# Nanobody substitutions against a Paramecium RING-type domain protein

The nanobody covers a mixed surface on its target, a RING-type domain-containing protein from Paramecium. Helices display aromatic and aliphatic side chains, while nearby strands and loops carry charged ones.

Target sequence: MIQIVEERSEGQQSQQFGIDEAISRRWDEVANQLRQEIQQLERQMWQNNVDRMFQKGNGVPKKYLQKLKQMKMGKSNRQCSICCNQFEKDELIIQLPCKHIYHKFCVESWLQNSTKCPNCRADVLEELRGLEK

Starting nanobody: QVQLQESGGGLVQAGGSLRLSCAASGNIRNVLIMGWYRQAPGKEREFVAGIIGNFLTNYADSVKGRFTISRDNAKNTVYLQMNSLKPEDTAVYYCAVTLVDRRTSELVDLYWGQGTQVTVSS

Predicted starting complex, target first:
């Protein structure tokens, strides 16, 4: 069948062009993945710098921080005494064993350097240890 | 969306004092962390001091006892009082603000000032 020779030549050109597109698409995918990995590394470095800013090691250990009661704020006129901002609906808050409430970010930052409630000075770590022993 | 205006840098003799100011304006509702970084020639930018709200502070070990960070929330302005200055404190000082989304407790953005030069002569 002599028809095969001409179609094979056209098919070879089309197949090589398709392979070139596939190779180019793979390089684009690799470049995008590398770009995303660089962005993640930059975000991690930024997060580590912020963590260093407020970490001293004299506070409540991370495993006990994770045991704090976390909830979403309802409608409220109260404010977080750490950042001095009013609580708004659906904000993440933590209630300490002494029942005082704060934004999650604010109190977790505070408790990296203190074991005490910012308002009443109750020892948060002692209370959390008592619950788990 | 947050604009930072720094002031207070300059030339001072060793042992002297300077007070830096940084006023934040614009969309400042989520500004939770304010602070100062510095960059000496040929070195990477390094943390100096940070503050959450009015009183939750932290300092680099190299400046503890000499520098004091404070904040006026009504003005959204952070201050750095620098005492007992040393030639090693010579750097461009950058104000930084970090936005925290209080619904997710995530860091969502970081803004830098343009920097102010502090030069401490021997």
């Amino acid at each position: 069948m002599i028809q095969i020779v001409e179609e094979r030549s056209e098919g070879q050109q089309s197949q090589q062009f398709g392979i070139d597109e596939a190779i180019s698409r793979r390089w684009d995918e690799v470049a995008n993945q590398l770009r995303q990995e660089i962005q993640q590394l930059e975000r991690q470095m930024w997060q580590n710098n912020v963590d260093r800013m407020f970490q001293k090691g004299n506070g409540v250990p991370k495993k006990y921080l994770q045991k704090l009661k976390q909830m979403k704020m309802g409608k409220s006129n109260r404010q977080c005494s750490i950042c001095c901002n009013q609580f708004e609906k659906d904000e993440l808050i933590i209630q300490l064993p002494c029942k005082h409430i704060y934004h999650k970010f604010c109190v977790e930052s505070w408790l990296q350097n203190s074991t005490k409630c910012p308002n009443c000075r109750a020892d948060v770590l002692e209370e959390l240890r008592g619950l788990e022993k | 969306q947050v604009q930072l205006q720094e002031s207070g840098g300059g030339l001072v003799q060793a042992g002297g004092s300077l007070r830096l100011s940084c006023a934040a304006s614009g969309n400042i509702r989520n500004v939770l962390i304010m602070g100062w970084y510095r960059q000496a020639p040929g070195k990477e930018r390094e943390f100096v001091a940070g503050i959450i709200g009015n009183f939750l502070t932290n300092y680099a070990d190299s400046v503890k006892g000499r520098f004091t960070i404070s904040r006026d929330n009504a003005k959204n302005t952070v201050y750095l009082q620098m005492n007992s200055l040393k030639p090693e404190d010579t750097a461009v000082y950058y104000c930084a603000v970090t936005l925290v989304d209080r619904r997710t407790s995530e860091l969502v953005d970081l803004y830098w000032g343009q920097g102010t030069q502090v030069t401490v002569s021997s």

All structures and binding changes here are computed, and none is measured in the lab. Numbering runs sequentially along each chain rather than following an antibody scheme. Substitutions are always in the nanobody, and each mutant is compared with the template, the best design so far.

1. R29N/R103F/S105T replaces CDR1 Arg29, salt-bridged to target Glu88, CDR3 Arg103, lying against target Asp90 and Glu91, and Ser105, hydrogen-bonded to the backbone of target Phe105. Does it strengthen or weaken the complex? It is predicted to weaken it greatly. No reliable pose emerges. Removing positive charge beside an acidic patch is a plausible cause.

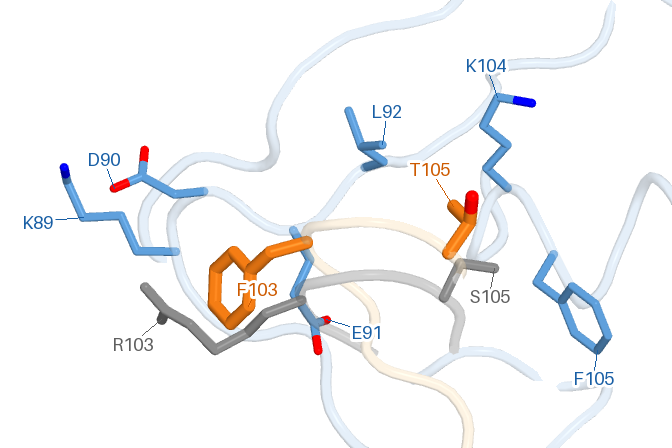
R103F and S105T near target Asp90, Glu91 and Phe105, with old side chains gray, new ones orange and target residues blue. In every panel, a dashed line is a polar contact in that particular model; the text counts only contacts that most of the models share.

2. Is I33V/R102E worth pursuing, given that CDR1 Ile33 touches target Val50 and Phe105, and CDR3 Arg102 forms a salt bridge with target Glu91? No, predicted binding is far worse. The pose is again uncertain. Glu102 may repel target Glu91, though the shorter Val33 could also contribute.

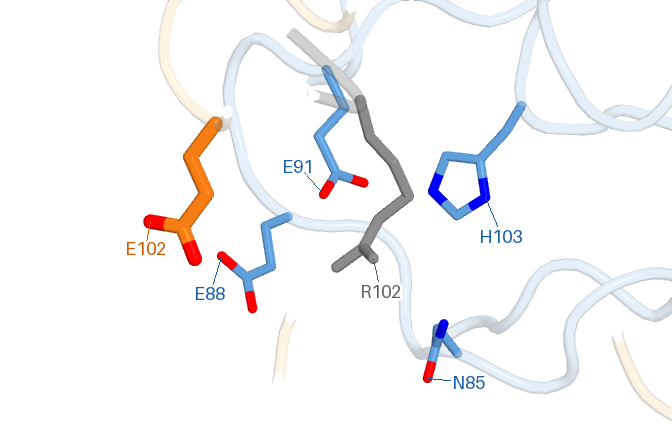
R102E laid onto the template's pose, near target Glu88, Glu91 and His103.

3. I33V/S105T shortens Ile33 and adds a methyl to Ser105, which rests on target Lys104 and bonds to target Phe105. Does complementarity improve? No, modelled binding worsens sharply. Val33 trades target Phe105 for Trp46, and Thr105 loses the backbone hydrogen bond. Both loosen the hold on target Phe105, so either may also have hurt the earlier mutants.

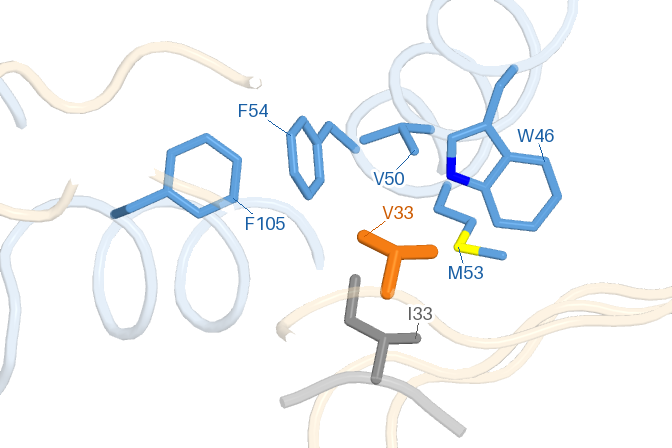
I33V among target Trp46, Val50 and Phe105.

4. N58S/R102P changes CDR2 Asn58, which contacts target Met53 and Phe54, and Arg102, which supplements its salt bridge with a backbone hydrogen bond to target Leu92. Is the complex stronger or weaker? Stronger, by prediction, and this mutant becomes the template. Ser58 keeps the old contacts, and Pro102 keeps the backbone bond without the salt bridge. That charge pair therefore seems dispensable. Proline may steady the loop, but the contacts do not explain the gain.

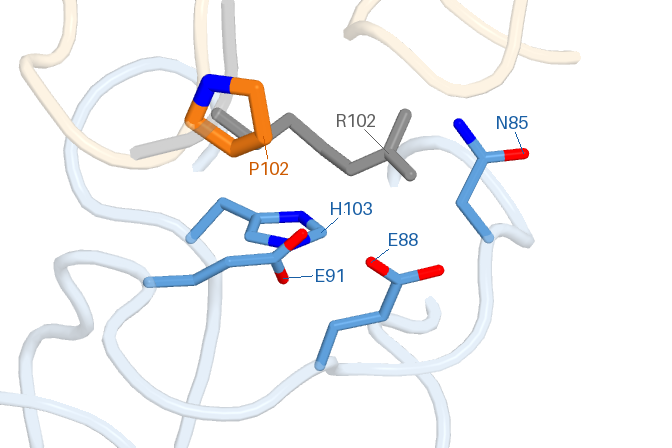
R102P beside target Glu91 and His103.

5. Is I28T/L32F worth pursuing, when neither of these CDR1 residues steadily touches the target in the template? Yes, it is predicted to bind better and is carried forward. Thr28 still makes no lasting contact, while Phe32 reaches target Ile82, Cys83, Phe105 and Cys106. The ring probably fills a hydrophobic space that leucine leaves open, although it is not tested alone.

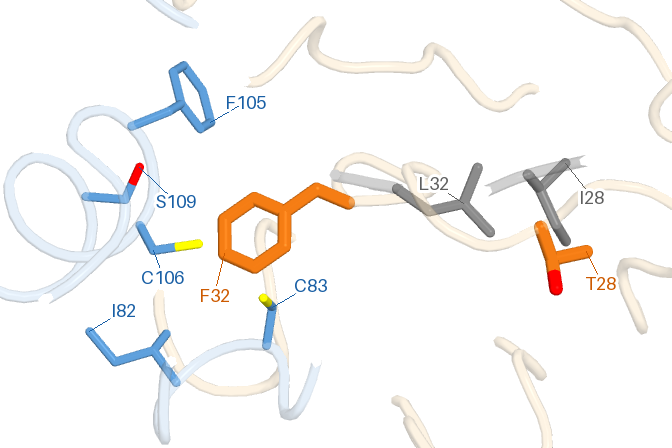
L32F and I28T, with target Ile82, Cys83, Phe105 and Cys106.

6. G53L/T98Q/P102Y alters CDR2 Gly53, which has no stable contact, CDR3 Thr98, against target Trp46, and Pro102, against target Glu91. Does the fit improve? Yes, computed binding improves, making this the template. Leu53 meets target Ile82 and Cys83, and Gln98 hydrogen-bonds to target Trp46. Tyr102 adds target His103 and Cys106 while keeping the backbone bond. Each covers more surface, so the credit may be shared.

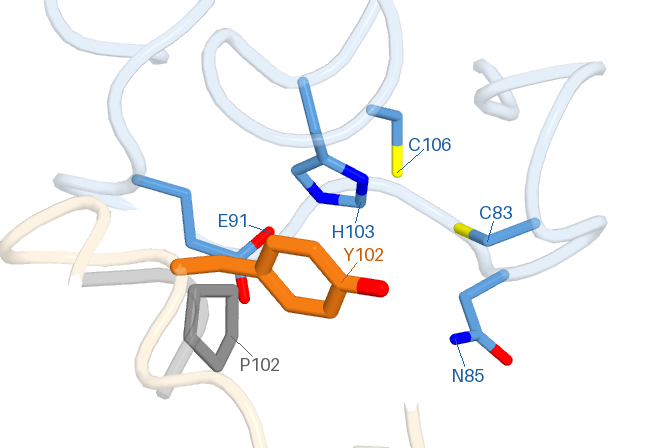
P102Y beside target Glu91, His103 and Cys106.

7. Does F55L/V100Y strengthen or weaken the complex, where CDR2 Phe55 lies against target Ile82, Ser109 and Trp110, and CDR3 Val100 against target Phe105? The prediction is a large weakening. Leu55 and neighboring Leu53 both lose target Ile82, while Tyr100 finds no new partner. Leucine may fill the ring's place poorly, or tyrosine may crowd its site.

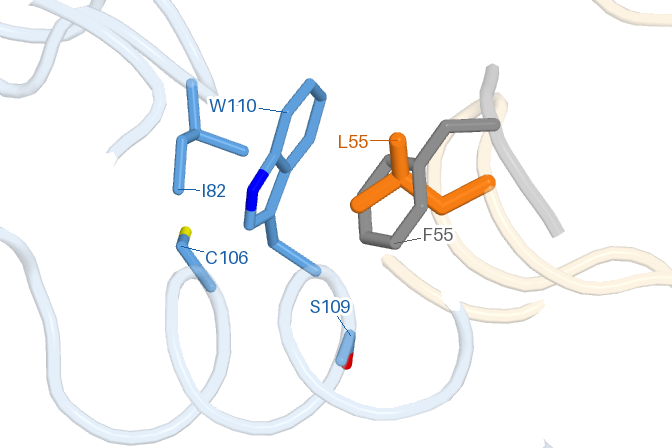
F55L near target Ile82, Ser109 and Trp110.

8. G35V/T104H enlarges Gly35 in CDR1 and Thr104 in CDR3, which only graze target Trp46 and Leu92, respectively. Is it worth pursuing? Not for binding, which is predicted to stay about the same, so the template stands. Val35 now rests on target Trp46, and His104 remains peripheral. An added contact need not bring a gain.

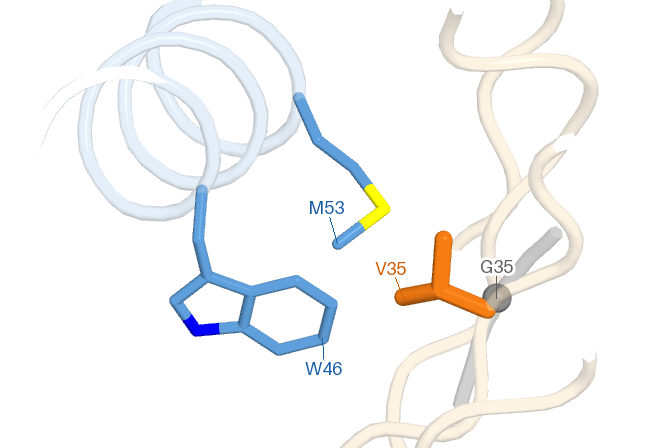
G35V near target Trp46 and Met53.

9. R29D/G50S replaces Arg29, now salt-bridged to target Glu88 and Glu91, and CDR2 Gly50, which skims target Met53. Does complementarity improve? No, predicted binding worsens. Ser50 gains a hydrogen bond to target Asn49, but Asp29 keeps only a backbone bond to target Asn85. The acidic patch probably favors a positive partner, which also fits the first mutant.

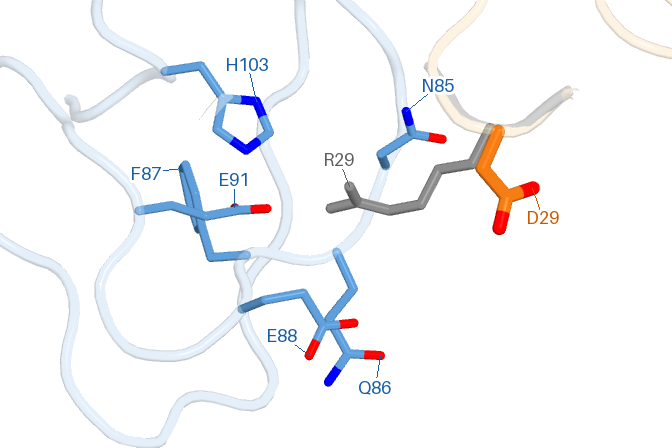
R29D near target Asn85, Glu88 and Glu91.

10. F55V/L107W removes the Phe55 ring from target Ile82, Ser109 and Trp110 and enlarges CDR3 Leu107, which touches target Phe105. Does this strengthen or weaken the complex? It weakens it in the prediction. Trp107 spreads onto target Val50 and Phe54, but Val55 retains only target Trp110. The loss at 55 may outweigh any benefit at 107.

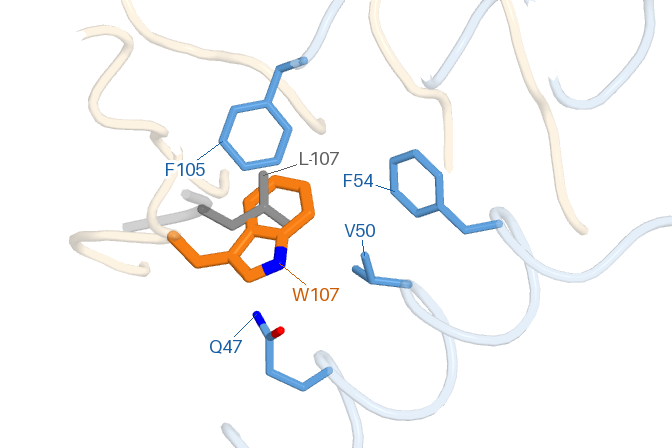
L107W among target Val50, Phe54 and Phe105.

11. Is F55Y/Y102I worth pursuing, with a hydroxyl added to Phe55 beside target Trp110 and the Tyr102 ring removed from target Glu91, His103 and Cys106? No, it is expected to bind far worse. Tyr55 keeps its packing and hydrogen-bonds to the backbone of target Cys106. Ile102 loses both that cysteine and the backbone bond to target Leu92. Those losses could explain the drop, as could the cost of burying a hydroxyl.

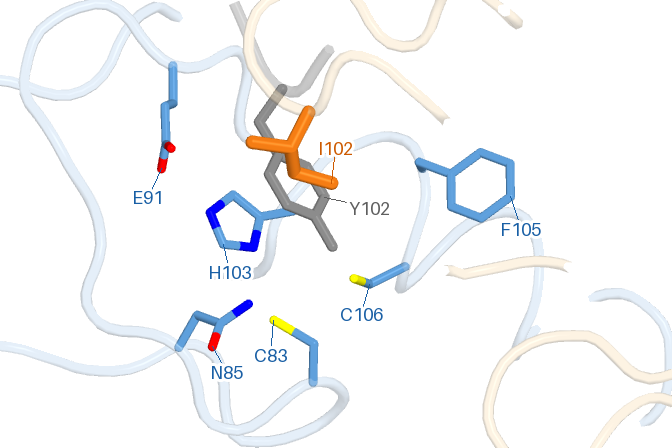
Y102I near target Glu91, His103 and Cys106.

12. Q98I/L107Q swaps polarity at Gln98, hydrogen-bonded to target Trp46, and Leu107, against target Phe105. Is the fit better? No, modelled binding worsens. Both keep their partners, but Ile98 cannot hydrogen-bond, and Gln107 brings an amide to a hydrophobic ring. Either mismatch could be responsible.

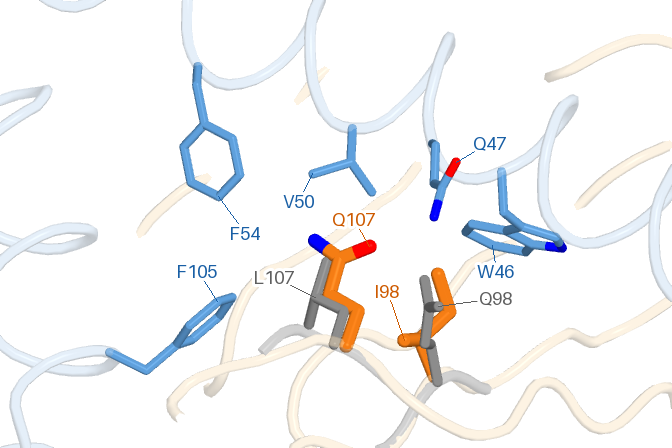
Q98I and L107Q with target Trp46 and Phe105.

13. L53I/Y102R reshapes Leu53, against target Ile82 and Cys83, and returns arginine in place of Tyr102, against target Glu91, His103 and Cys106. Is the complex stronger or weaker? It is predicted to be weaker. Ile53 shifts to target Cys106. Arg102 keeps the backbone bond and hydrogen-bonds to target His103, but loses Cys106 and does not recover its salt bridge. Poorer hydrophobic packing is a likely reason.

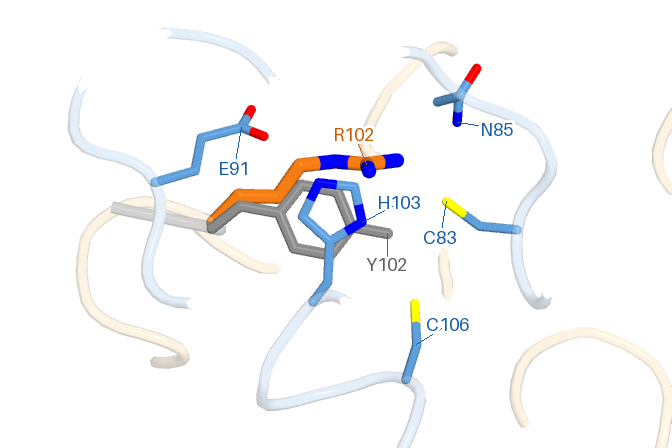
Y102R near target Asn85, Glu91 and His103.

14. Is L56G/T104R worth pursuing, where CDR2 Leu56 touches target Asn113 and Thr104 only brushes target Leu92? Not for binding, as the prediction hardly moves, and the template stays. Gly56 and Arg104 make only glancing contacts. Neither side chain seems to carry much of the interface.

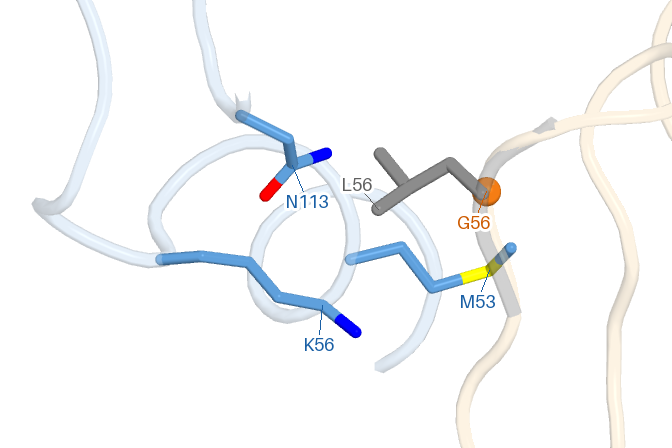
L56G near target Met53, Lys56 and Asn113.

15. F55N/V100S puts polar groups in place of Phe55, against target Ile82, Ser109 and Trp110, and Val100, against target Phe105. Does complementarity improve? No, computed binding falls steeply. Asn55 bonds to the backbone of target Ser109 but loses Ile82. Ser100 stays on target Phe105, while Ser105 loses its hydrogen bond there. Small polar groups probably cover these hydrophobic surfaces poorly.

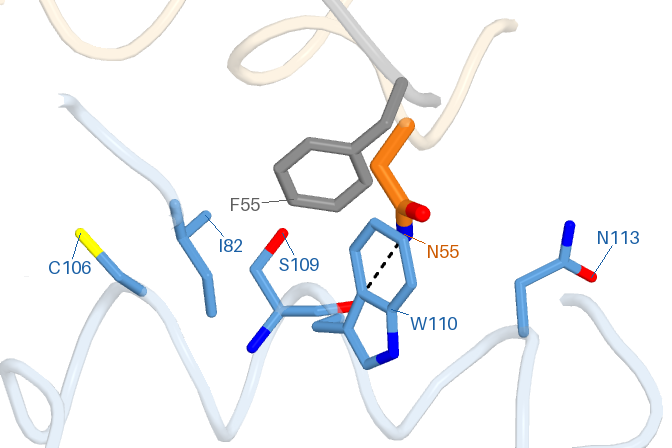
F55N near target Ile82, Ser109 and Trp110.

16. F55I/Q98E keeps position 55 hydrophobic beside target Ile82 and Trp110, and replaces the Gln98 amide, bonded to target Trp46, with an acid. Does it strengthen or weaken the complex? Predicted binding weakens. Glu98 keeps the hydrogen bond, though burying its charge may be costly. Ile55 misses target Ile82, like the other nonaromatic replacements, suggesting that a ring suits this site.

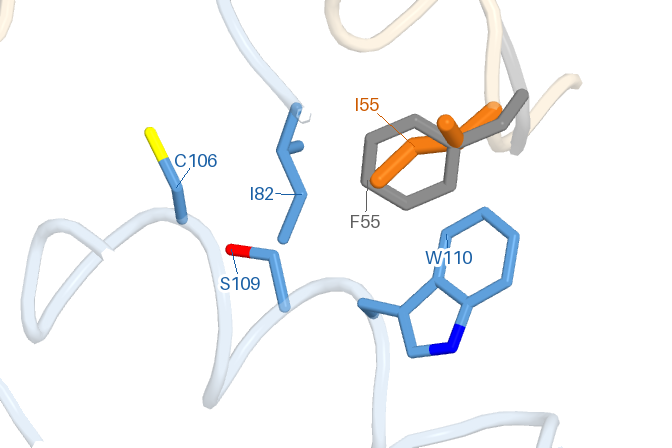
F55I near target Ile82, Ser109 and Trp110.

17. Is L56Y/T57I worth pursuing, given that Leu56 touches target Asn113 and the backbone of Thr57 bonds to target Lys56? Not for binding, which is modelled as about equal, so the template remains. Tyr56 reaches target Phe54 and hydrogen-bonds to target Ser109, Trp110 and Asn113, while Ile57 loses the backbone bond. The changes may cancel, or position 56 may matter little, as glycine suggests.

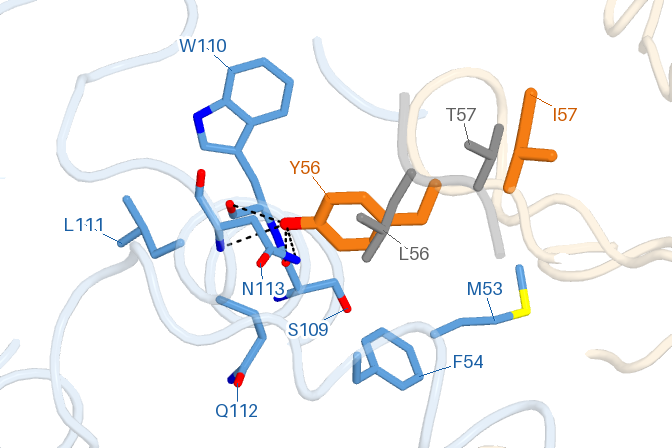
L56Y and T57I near target Phe54, Ser109, Trp110 and Asn113.

18. F32Y/S105A/L107E changes Phe32, Ser105 and Leu107, all of which contact target Phe105. Does the fit improve? No, predicted binding worsens. Tyr32 moves to target Cys83, Ala105 loses the hydrogen bond, and Glu107 barely reaches the surface. The weakened hold on target Phe105 is the likely cause, with no single substitution isolated.

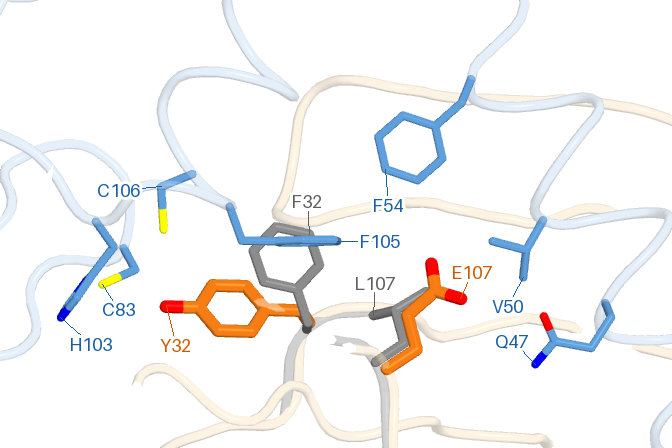
F32Y and L107E near target Cys83, Phe105 and Cys106.

The best design is the sixth mutant, which differs from the start by I28T/L32F/G53L/N58S/T98Q/R102Y. It has a confidently modelled interface and is predicted to bind far better than the starting nanobody.

Its sequence: QVQLQESGGGLVQAGGSLRLSCAASGNTRNVFIMGWYRQAPGKEREFVAGIILNFLTSYADSVKGRFTISRDNAKNTVYLQMNSLKPEDTAVYYCAVQLVDYRTSELVDLYWGQGTQVTVSS

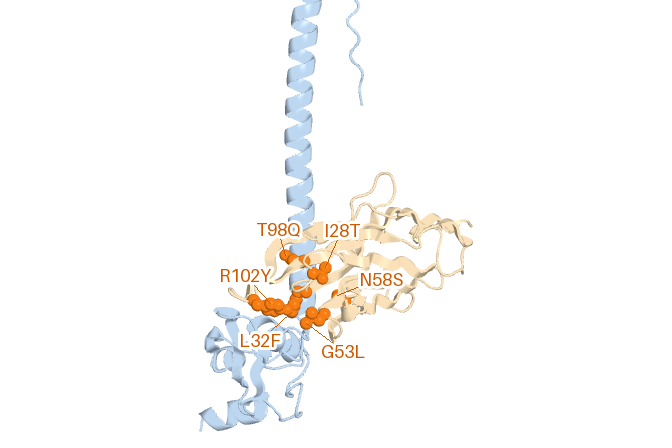
The final complex, with the target pale blue, the nanobody pale orange and side chains that differ from the start as orange spheres.

The predictions favor hydrophobic cover over the target's central surface: nanobody Phe32, Val100 and Leu107 around target Phe105, Ile33 on target Trp46 and Val50, and Leu53 and Phe55 across target Ile82, Cys83 and Trp110. They also favor well-placed polar partners: Arg29 for target Glu88 and Glu91, neutral Gln98 for target Trp46, and Ser105 for the backbone of target Phe105. At 102 they favor tyrosine, with the backbone bond to target Leu92 intact. Positions 56 and 104 appear tolerant.

The predictions discourage acids at 29, 98, 102 and 107, shortening Ile33, and replacing Phe55 or Ser105. Because substitutions always come in groups, each of these preferences remains an inference.